A tryptophan on a helix of the target sat in the middle of this binding site, with binder side chains gathered around its broad indole ring. The target was a DUF985 domain-containing protein from Actinomycetota, and the binder was a helical minibinder of 93 residues.

Target sequence: MGEDPSMSRLDDPTTSADDLIDTLGLEPHPEGGWYRQTWASPDLVTAHGGQRPAMTSILFLLRPGEVSRWHRVASAEIWLWQGGGVLELTFGGTARRPSPGPAGLLGPHAAAGEVPQLVVPAGQWQTAAPRDGRHVLVGCVVAPGFDWADFELLAD

Starting design: GLEELEAKVKALAASDDPNAYEKIEALAMKPLGDGAPMSDEQFRLLVEIMQAASRLTPESLARGNLSPEEIVAQKKKVKKLINELIRVGEANR

Predicted structure:
């Protein structure tokens, strides 16, 4: 009579984060959190001194207390809320080192100022963390598509 | 520690395995994501190894981003970074 895992919703903030990680096949990401690339366009474009997929997408999850560490990507990135709690995404400018600036809230409650998607412009520093003690599941789309050569992680 | 990882990536870089660099990338990525204890220098070197190896995976090579001369140079870069990681790891133990 208890819970039926087959009926759990991806967007339910009370769903176990560790169960989602296992079910979705997520792996640790170097920035923190858990990810899996869900698609890379077979179409190639010239960008960043080489060839890239036209677009890539991932699923990305942060458990409570986890962070997406300060990083930047040479391409623009869209964060798309998919479930869980509220995620705070902080922009850090385009200088050599990040300087915390404006933040946006990814989440489902529009009246509370939460938005379903946020764009990080190409080359802008970014960091993110769950705000309300719950895990957060997002999609991340990068165009031109993601390549590790374009990724910069701020060292501690 | 990172001792087992160091030995594995060194052996892969010296091998004829056509998937060596895909495996090196994955091995370098895992402790970064897991939050394994390491020095700031070890962290930086693992990121550099992951990034350098990613350019040498079969998928990346098929994109034609590196000339034959650049491929040789990139392989030397990966070996140099791995040797530096080993040196730093030995100094920290």

All structures and binding effects described here came from a predictive model, with none measured at the bench.

That tryptophan, Trp148, met the binder's second and third helices, which also reached target Pro30, Arg69 and Leu153. The fourth helix and a nearby loop lay against target Gly50, Gln51 and Pro53. Each mutant was built on the best design so far, called the working design, and compared with it.

The first mutant combined Leu32Asp and Asn65Ser. Binder Leu32 had rested on target Pro30, with a backbone hydrogen bond to Arg69, while Asn65 in the binder's loop had hydrogen-bonded to the backbone of target Gln51. For this binder, the pair was predicted to hinder binding severely. No reliable pose emerged. Aspartate probably suited the nonpolar proline ring poorly, and serine may have been too short to reach the backbone.

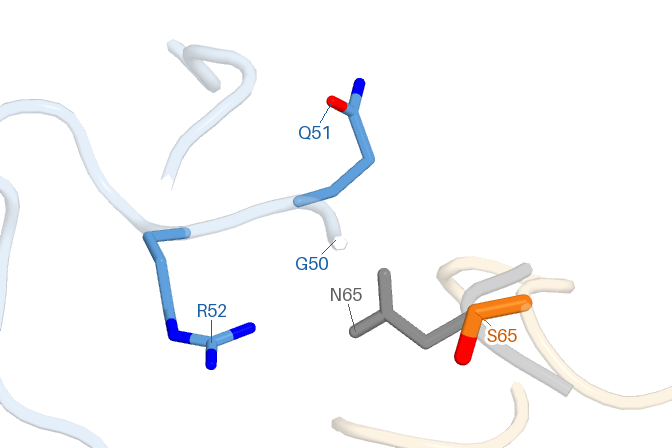
Asn65Ser laid onto the earlier pose near target Gly50, Gln51 and Arg52, with the old side chain gray, the new one orange and target residues blue. In every panel, a dashed line is a polar contact in that particular model; only those that persist from model to model count as bonds in the text.

Next came Glu25Asn with Met50Arg. Binder Glu25 had hydrogen-bonded to target Trp148, and binder Met50 had nestled against that ring and target Pro30. The model said these replacements greatly weakened the interface, and it could not place the binder with confidence. Putting a charge between two largely nonpolar rings was a plausible cause.

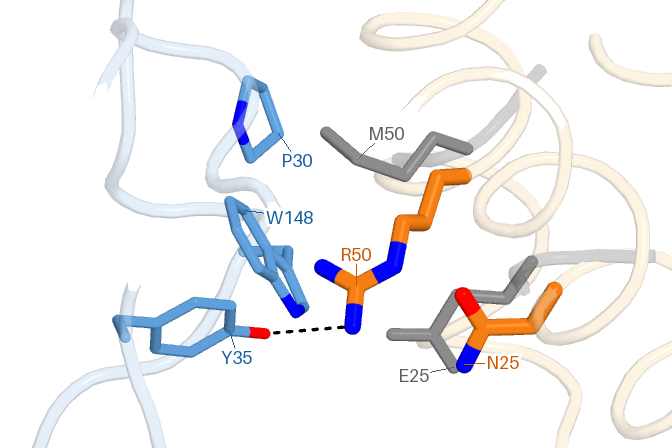
Met50Arg and Glu25Asn beside target Pro30, Tyr35 and Trp148.

Phe43Asp and Met50Tyr both altered the third helix, where Phe43 had lain against target Arg69 and Leu153, and Met50 against Pro30 and Trp148. In this mutant, the predicted bond with the target was far weaker than in the working design. The pose was uncertain, but aspartate offered little packing surface, and a rigid tyrosine may not have fitted where methionine could bend.

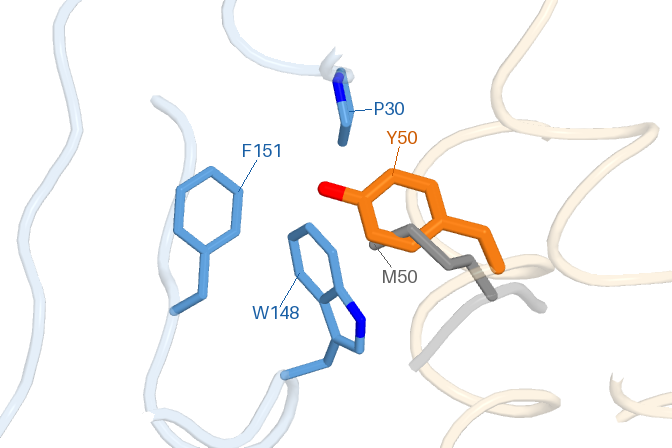
Met50Tyr with target Pro30, Trp148 and Phe151.

Asp40Leu removed a binder charge close to the like charge of target Asp156, while Phe43Met replaced the ring on target Arg69 and Leu153. Following these replacements, computed binding was sharply reduced, with no dependable pose. Any relief from repulsion may have been outweighed by losing the flat aromatic face.

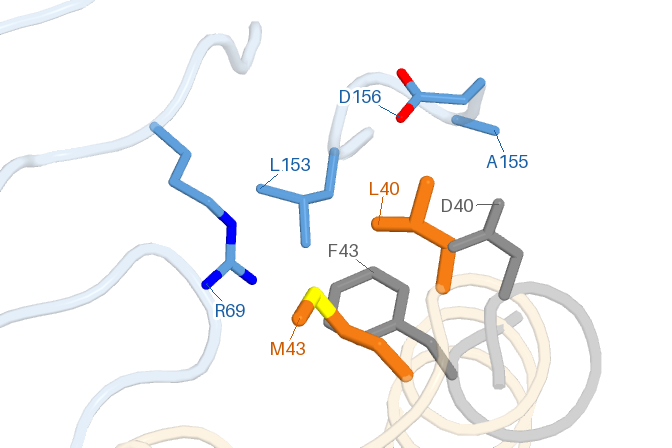
Phe43Met and Asp40Leu near target Arg69, Leu153 and Asp156.

Glu25Ile and Ser54Ile changed two binder neighbors of target Trp148, the first hydrogen-bonded to it and the second pressed against it. In the predictions, the pair appeared to compromise binding badly. The model found no convincing arrangement. Isoleucine branches close to the backbone and may have crowded the indole, however well their greasy surfaces matched.

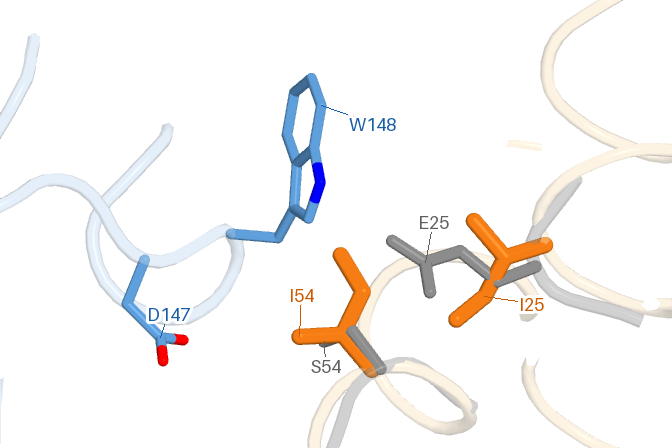
Ser54Ile and Glu25Ile laid onto the earlier pose, with target Asp147 and Trp148.

Glu25Gln came with Gln51Lys. Binder Glu25 had its hydrogen bond to target Trp148, while binder Gln51 had leaned on that residue and bonded to the backbones of Trp148 and Phe151. For this binder, the replacements helped predicted binding, and both were carried forward. Gln25 only grazed the tryptophan, while Lys51 kept the packing and the bond to Phe151. Lysine's charged tip may have suited a backbone carbonyl, and both changes made the binder less negative near an acidic stretch of the target.

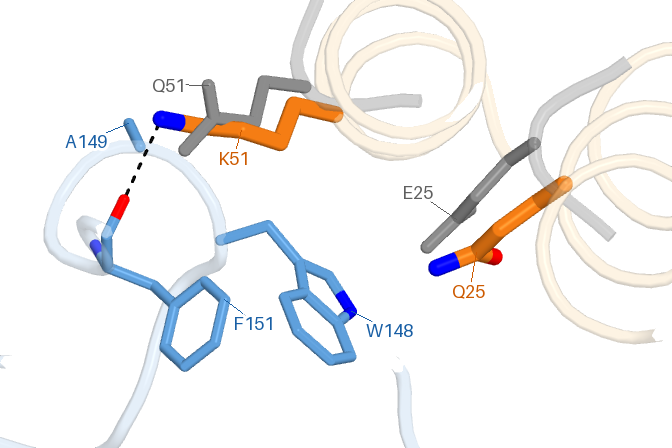
Gln51Lys and Glu25Gln beside target Trp148, Ala149 and Phe151.

Arg63Tyr and Asn65Leu changed the fourth helix and the loop. In the working design, Arg63 had touched target Leu44 and Pro53, and Asn65 had lain along target Gly50 and Gln51, bonding to the latter's backbone. The model said the interface became much weaker. Tyr63 kept only Leu44, and Leu65 touched Gln51 without a hydrogen bond, which its side chain cannot form. Those losses apparently outweighed a new contact between binder Phe43 and target Ala155.

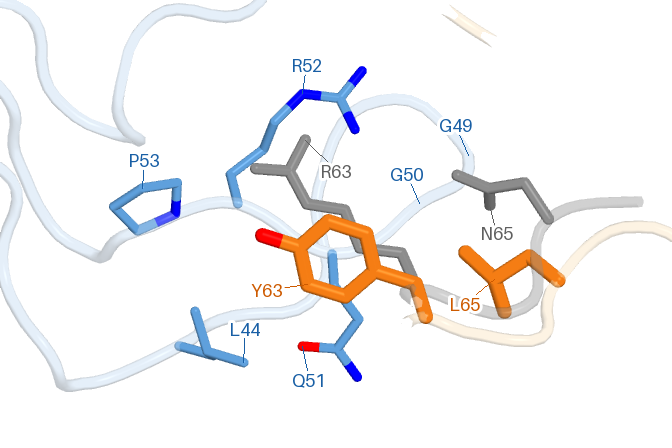
Arg63Tyr and Asn65Leu near target Leu44, Gly50, Gln51 and Pro53, with the old binder laid onto the new pose.

Lys30Gln and Leu32Arg fell in the second helix, where Lys30 had brushed target Pro28 and Leu32 had covered Pro30. In this mutant, modelled binding was weaker than in the working design. Gln30 remained just as marginal, and Arg32 found no lasting partner, so the lost leucine packing was the likelier cause.

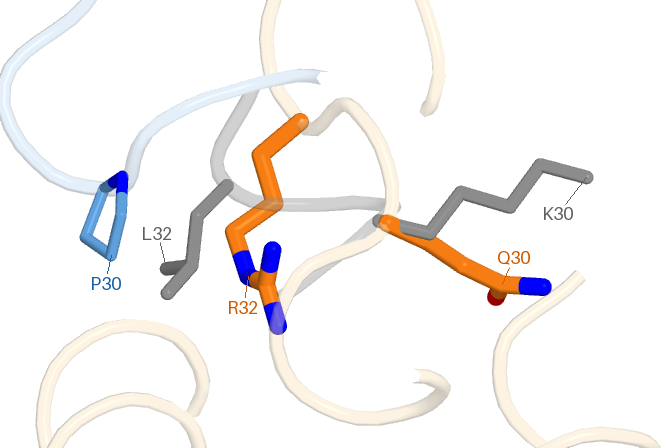
Leu32Arg and Lys30Gln with target Pro30.

Val47Phe enlarged a binder residue that had scarcely reached target Leu153, and Arg63Met replaced the arginine lying on target Leu44 and Pro53. Afterward, predicted binding was essentially unaltered, and neither was kept. Phe47 reached target Pro30, Phe151 and Leu153, and Met63 added target Gln51 to the arginine's contacts. However, binder Met50 lost touch with Pro30, so gains and losses may have cancelled.

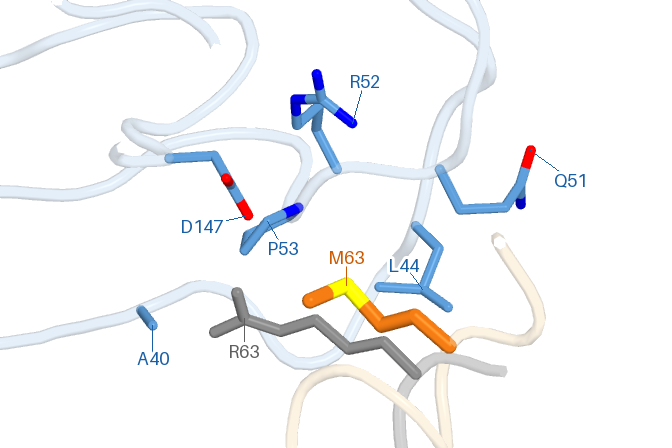
Arg63Met among target Leu44, Gln51, Pro53 and Asp147.

Phe43Glu and Met50Gln put polar groups where the binder had packed against target Arg69 and Leu153, and against Pro30 and Trp148, respectively. By the model's account, they appeared to compromise binding heavily. Glu43 formed a salt bridge with Arg69 but left Leu153, and Gln50 held only Trp148. An ion pair seemed a poor trade for that nonpolar coverage.

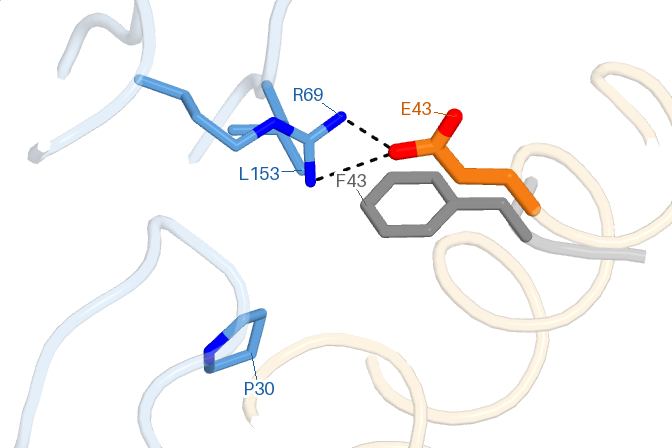
Phe43Glu with target Pro30, Arg69 and Leu153.

Met29Asn was paired with Phe43Trp. Binder Met29 had spanned target Pro30, Tyr35 and Trp148, and Phe43 had sat on Arg69 and Leu153. The pair was predicted to hinder this binder. Trp43 kept the same partners, whereas Asn29 exchanged its packing for a hydrogen bond to the backbone of target Pro28. That pointed to the missing methionine, although the larger ring could also have contributed.

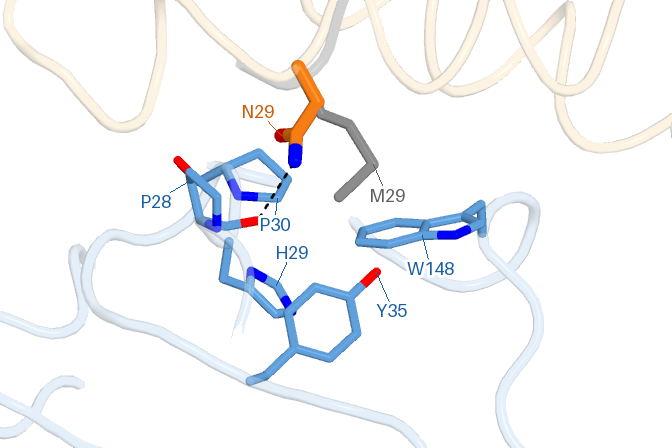
Met29Asn near target Pro28, Pro30, Tyr35 and Trp148.

Lys30Arg and Arg55Gln followed. Binder Lys30 had only skimmed target Pro28, and binder Arg55 had made no consistent contact. The model said these replacements strengthened the interface, and both joined the working design. Arg30 formed a salt bridge with target Glu27, and Gln55 hydrogen-bonded to target Asp147. Either pairing with an acidic side chain could have supplied the gain.

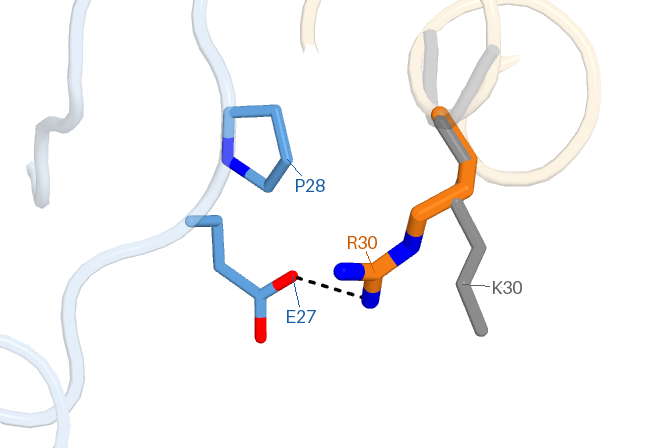
Lys30Arg beside target Glu27 and Pro28.

Met50Trp and Asn65Ser replaced the methionine on target Pro30 and Trp148 and the asparagine bonded to the backbone of target Gln51. This mutant's computed hold on the target was far weaker than the working design's, and its pose was unresolved. Tryptophan may have overfilled the space, though the serine, shared with an earlier poor mutant, was also suspect.

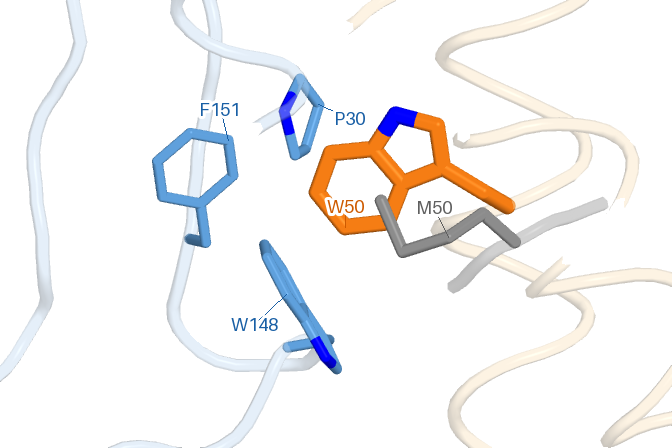
Met50Trp with target Pro30, Trp148 and Phe151.

Ala26Lys and Asp34Leu sat in the second helix. Ala26 had no regular target partner, and Asp34 had made only glancing contact with target Pro28 and Trp34. Following these replacements, predicted binding was enhanced, and both were kept. Binder Leu34 settled onto those two rings, a surface probably better suited to a hydrocarbon than to a carboxylate. Lys26 made no steady contact, although its charge might have helped from a distance.

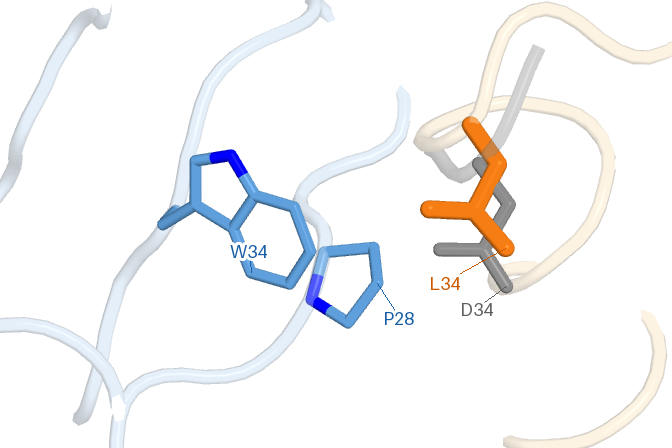
Asp34Leu beside target Pro28 and Trp34.

Leu32Trp and Gly33Val changed adjacent binder positions. Leu32 had contacted target Pro30 and Arg69, while Gly33 had lightly touched target Pro28, His29, Pro30 and Gly32. In the predictions, binding appeared seriously compromised. Trp32 stayed on Pro30 but lost the backbone bond to Arg69, and Val33 met Pro28. Binder Met29 came off Pro30, and binder Leu34 off Pro28 and Trp34, suggesting that the extra bulk pried its neighbors away.

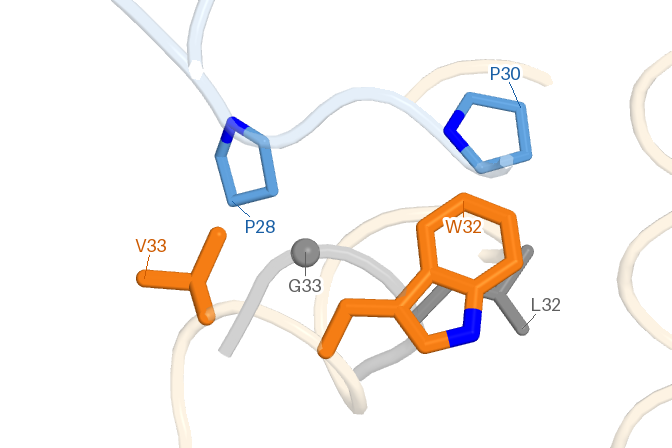
Leu32Trp and Gly33Val near target Pro28 and Pro30, with the old binder laid onto the new pose.

Arg30Phe came with Lys51Ile. By now binder Arg30 only brushed target Pro28, without its earlier salt bridge, while binder Lys51 still bonded to the backbone of target Phe151. For this binder, the pair greatly hindered modelled binding. Phe30 lay against Pro28, but Ile51 hardly reached target Trp148, Ala149 or Phe151. Losing the hydrogen bond donor was the likely cost.

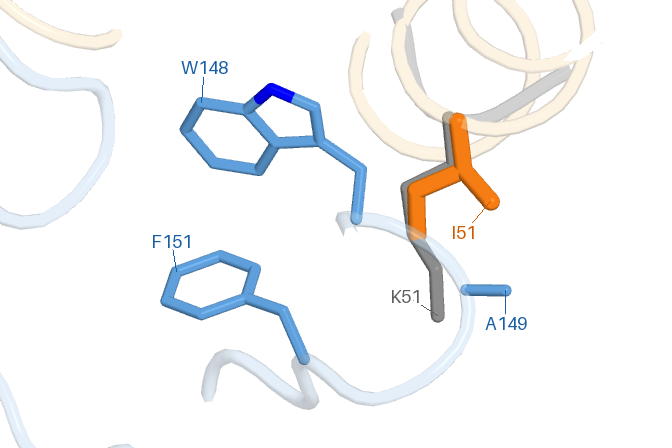
Lys51Ile with target Trp148, Ala149 and Phe151.

Gly33Ile and Lys51Tyr replaced the glycine skimming the target around Pro30 and the lysine bonded to target Phe151. The model said they weakened the interface drastically, and it gave no trustworthy pose. Isoleucine may have blocked a close approach, and tyrosine may have been unable to put its hydroxyl where lysine's amine had been.

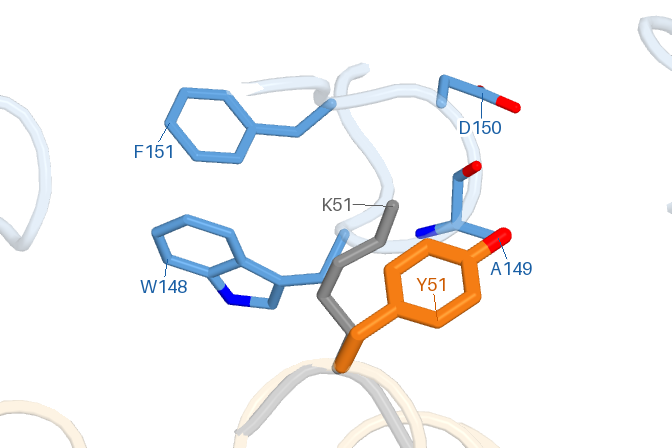
Lys51Tyr laid onto the earlier pose, with target Trp148, Ala149, Asp150 and Phe151.

Phe43Tyr added a hydroxyl to the ring on target Arg69 and Leu153, and Gln55His replaced the amide bonded to target Asp147. In this mutant, expected binding was weaker than in the working design. Tyr43 retained only Leu153, and His55 touched target Ala149 in place of the hydrogen bond. Either loss could have explained the decline.

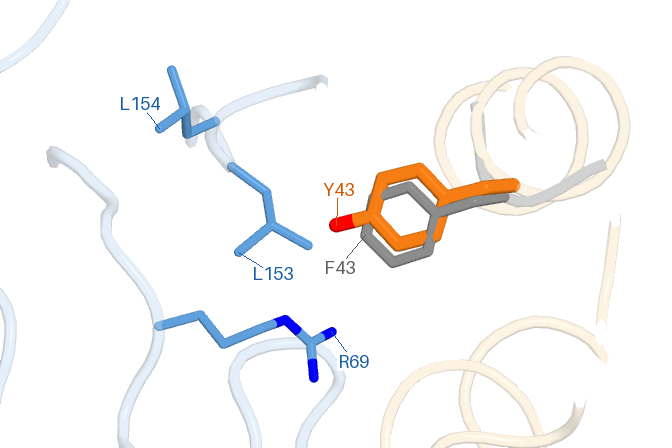
Phe43Tyr near target Arg69, Leu153 and Leu154.

The best design overall therefore carried Glu25Gln, Ala26Lys, Lys30Arg, Asp34Leu, Gln51Lys and Arg55Gln. It was predicted to bind far better than the start, with a confidently modelled interface.

Final design: GLEELEAKVKALAASDDPNAYEKIQKLAMRPLGLGAPMSDEQFRLLVEIMKAASQLTPESLARGNLSPEEIVAQKKKVKKLINELIRVGEANR

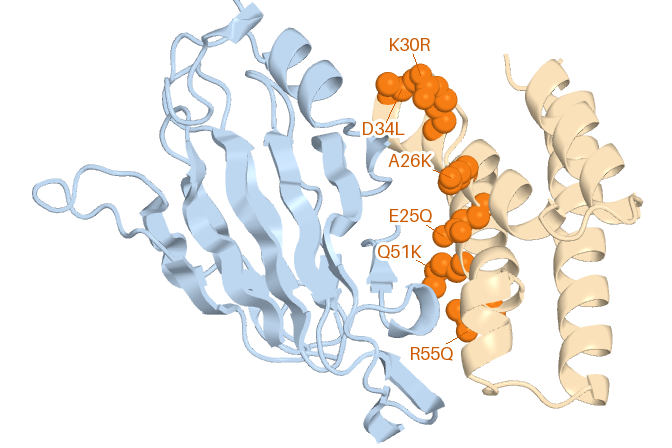
The final complex, with the target pale blue, the binder pale orange and side chains that differ from the start as orange spheres.

For this target, the predictions favor closely fitted nonpolar packing. That means flexible methionines at binder positions 29 and 50 against target Pro30 and Trp148, leucine at 32 on Pro30, leucine at 34 on Pro28 and Trp34, and phenylalanine at 43 across Arg69 and Leu153. Around that core they favor hydrogen bond donors: binder Lys51 and Asn65 for the backbones of target Phe151 and Gln51, and binder Gln55 for target Asp147. Binder Arg63 also paired with Asp147 in the final design, although a mutant with methionine there fared about as well as its parent.

Because the replacements came in pairs, each preference remains an inference. Taken together, the predictions favor keeping binder Gly33 and Ser54 small, avoiding charged, polar or bulkier side chains at positions 29, 32, 43 and 50, and not trading the hydrogen bonds to the target's backbone for more hydrophobic surface.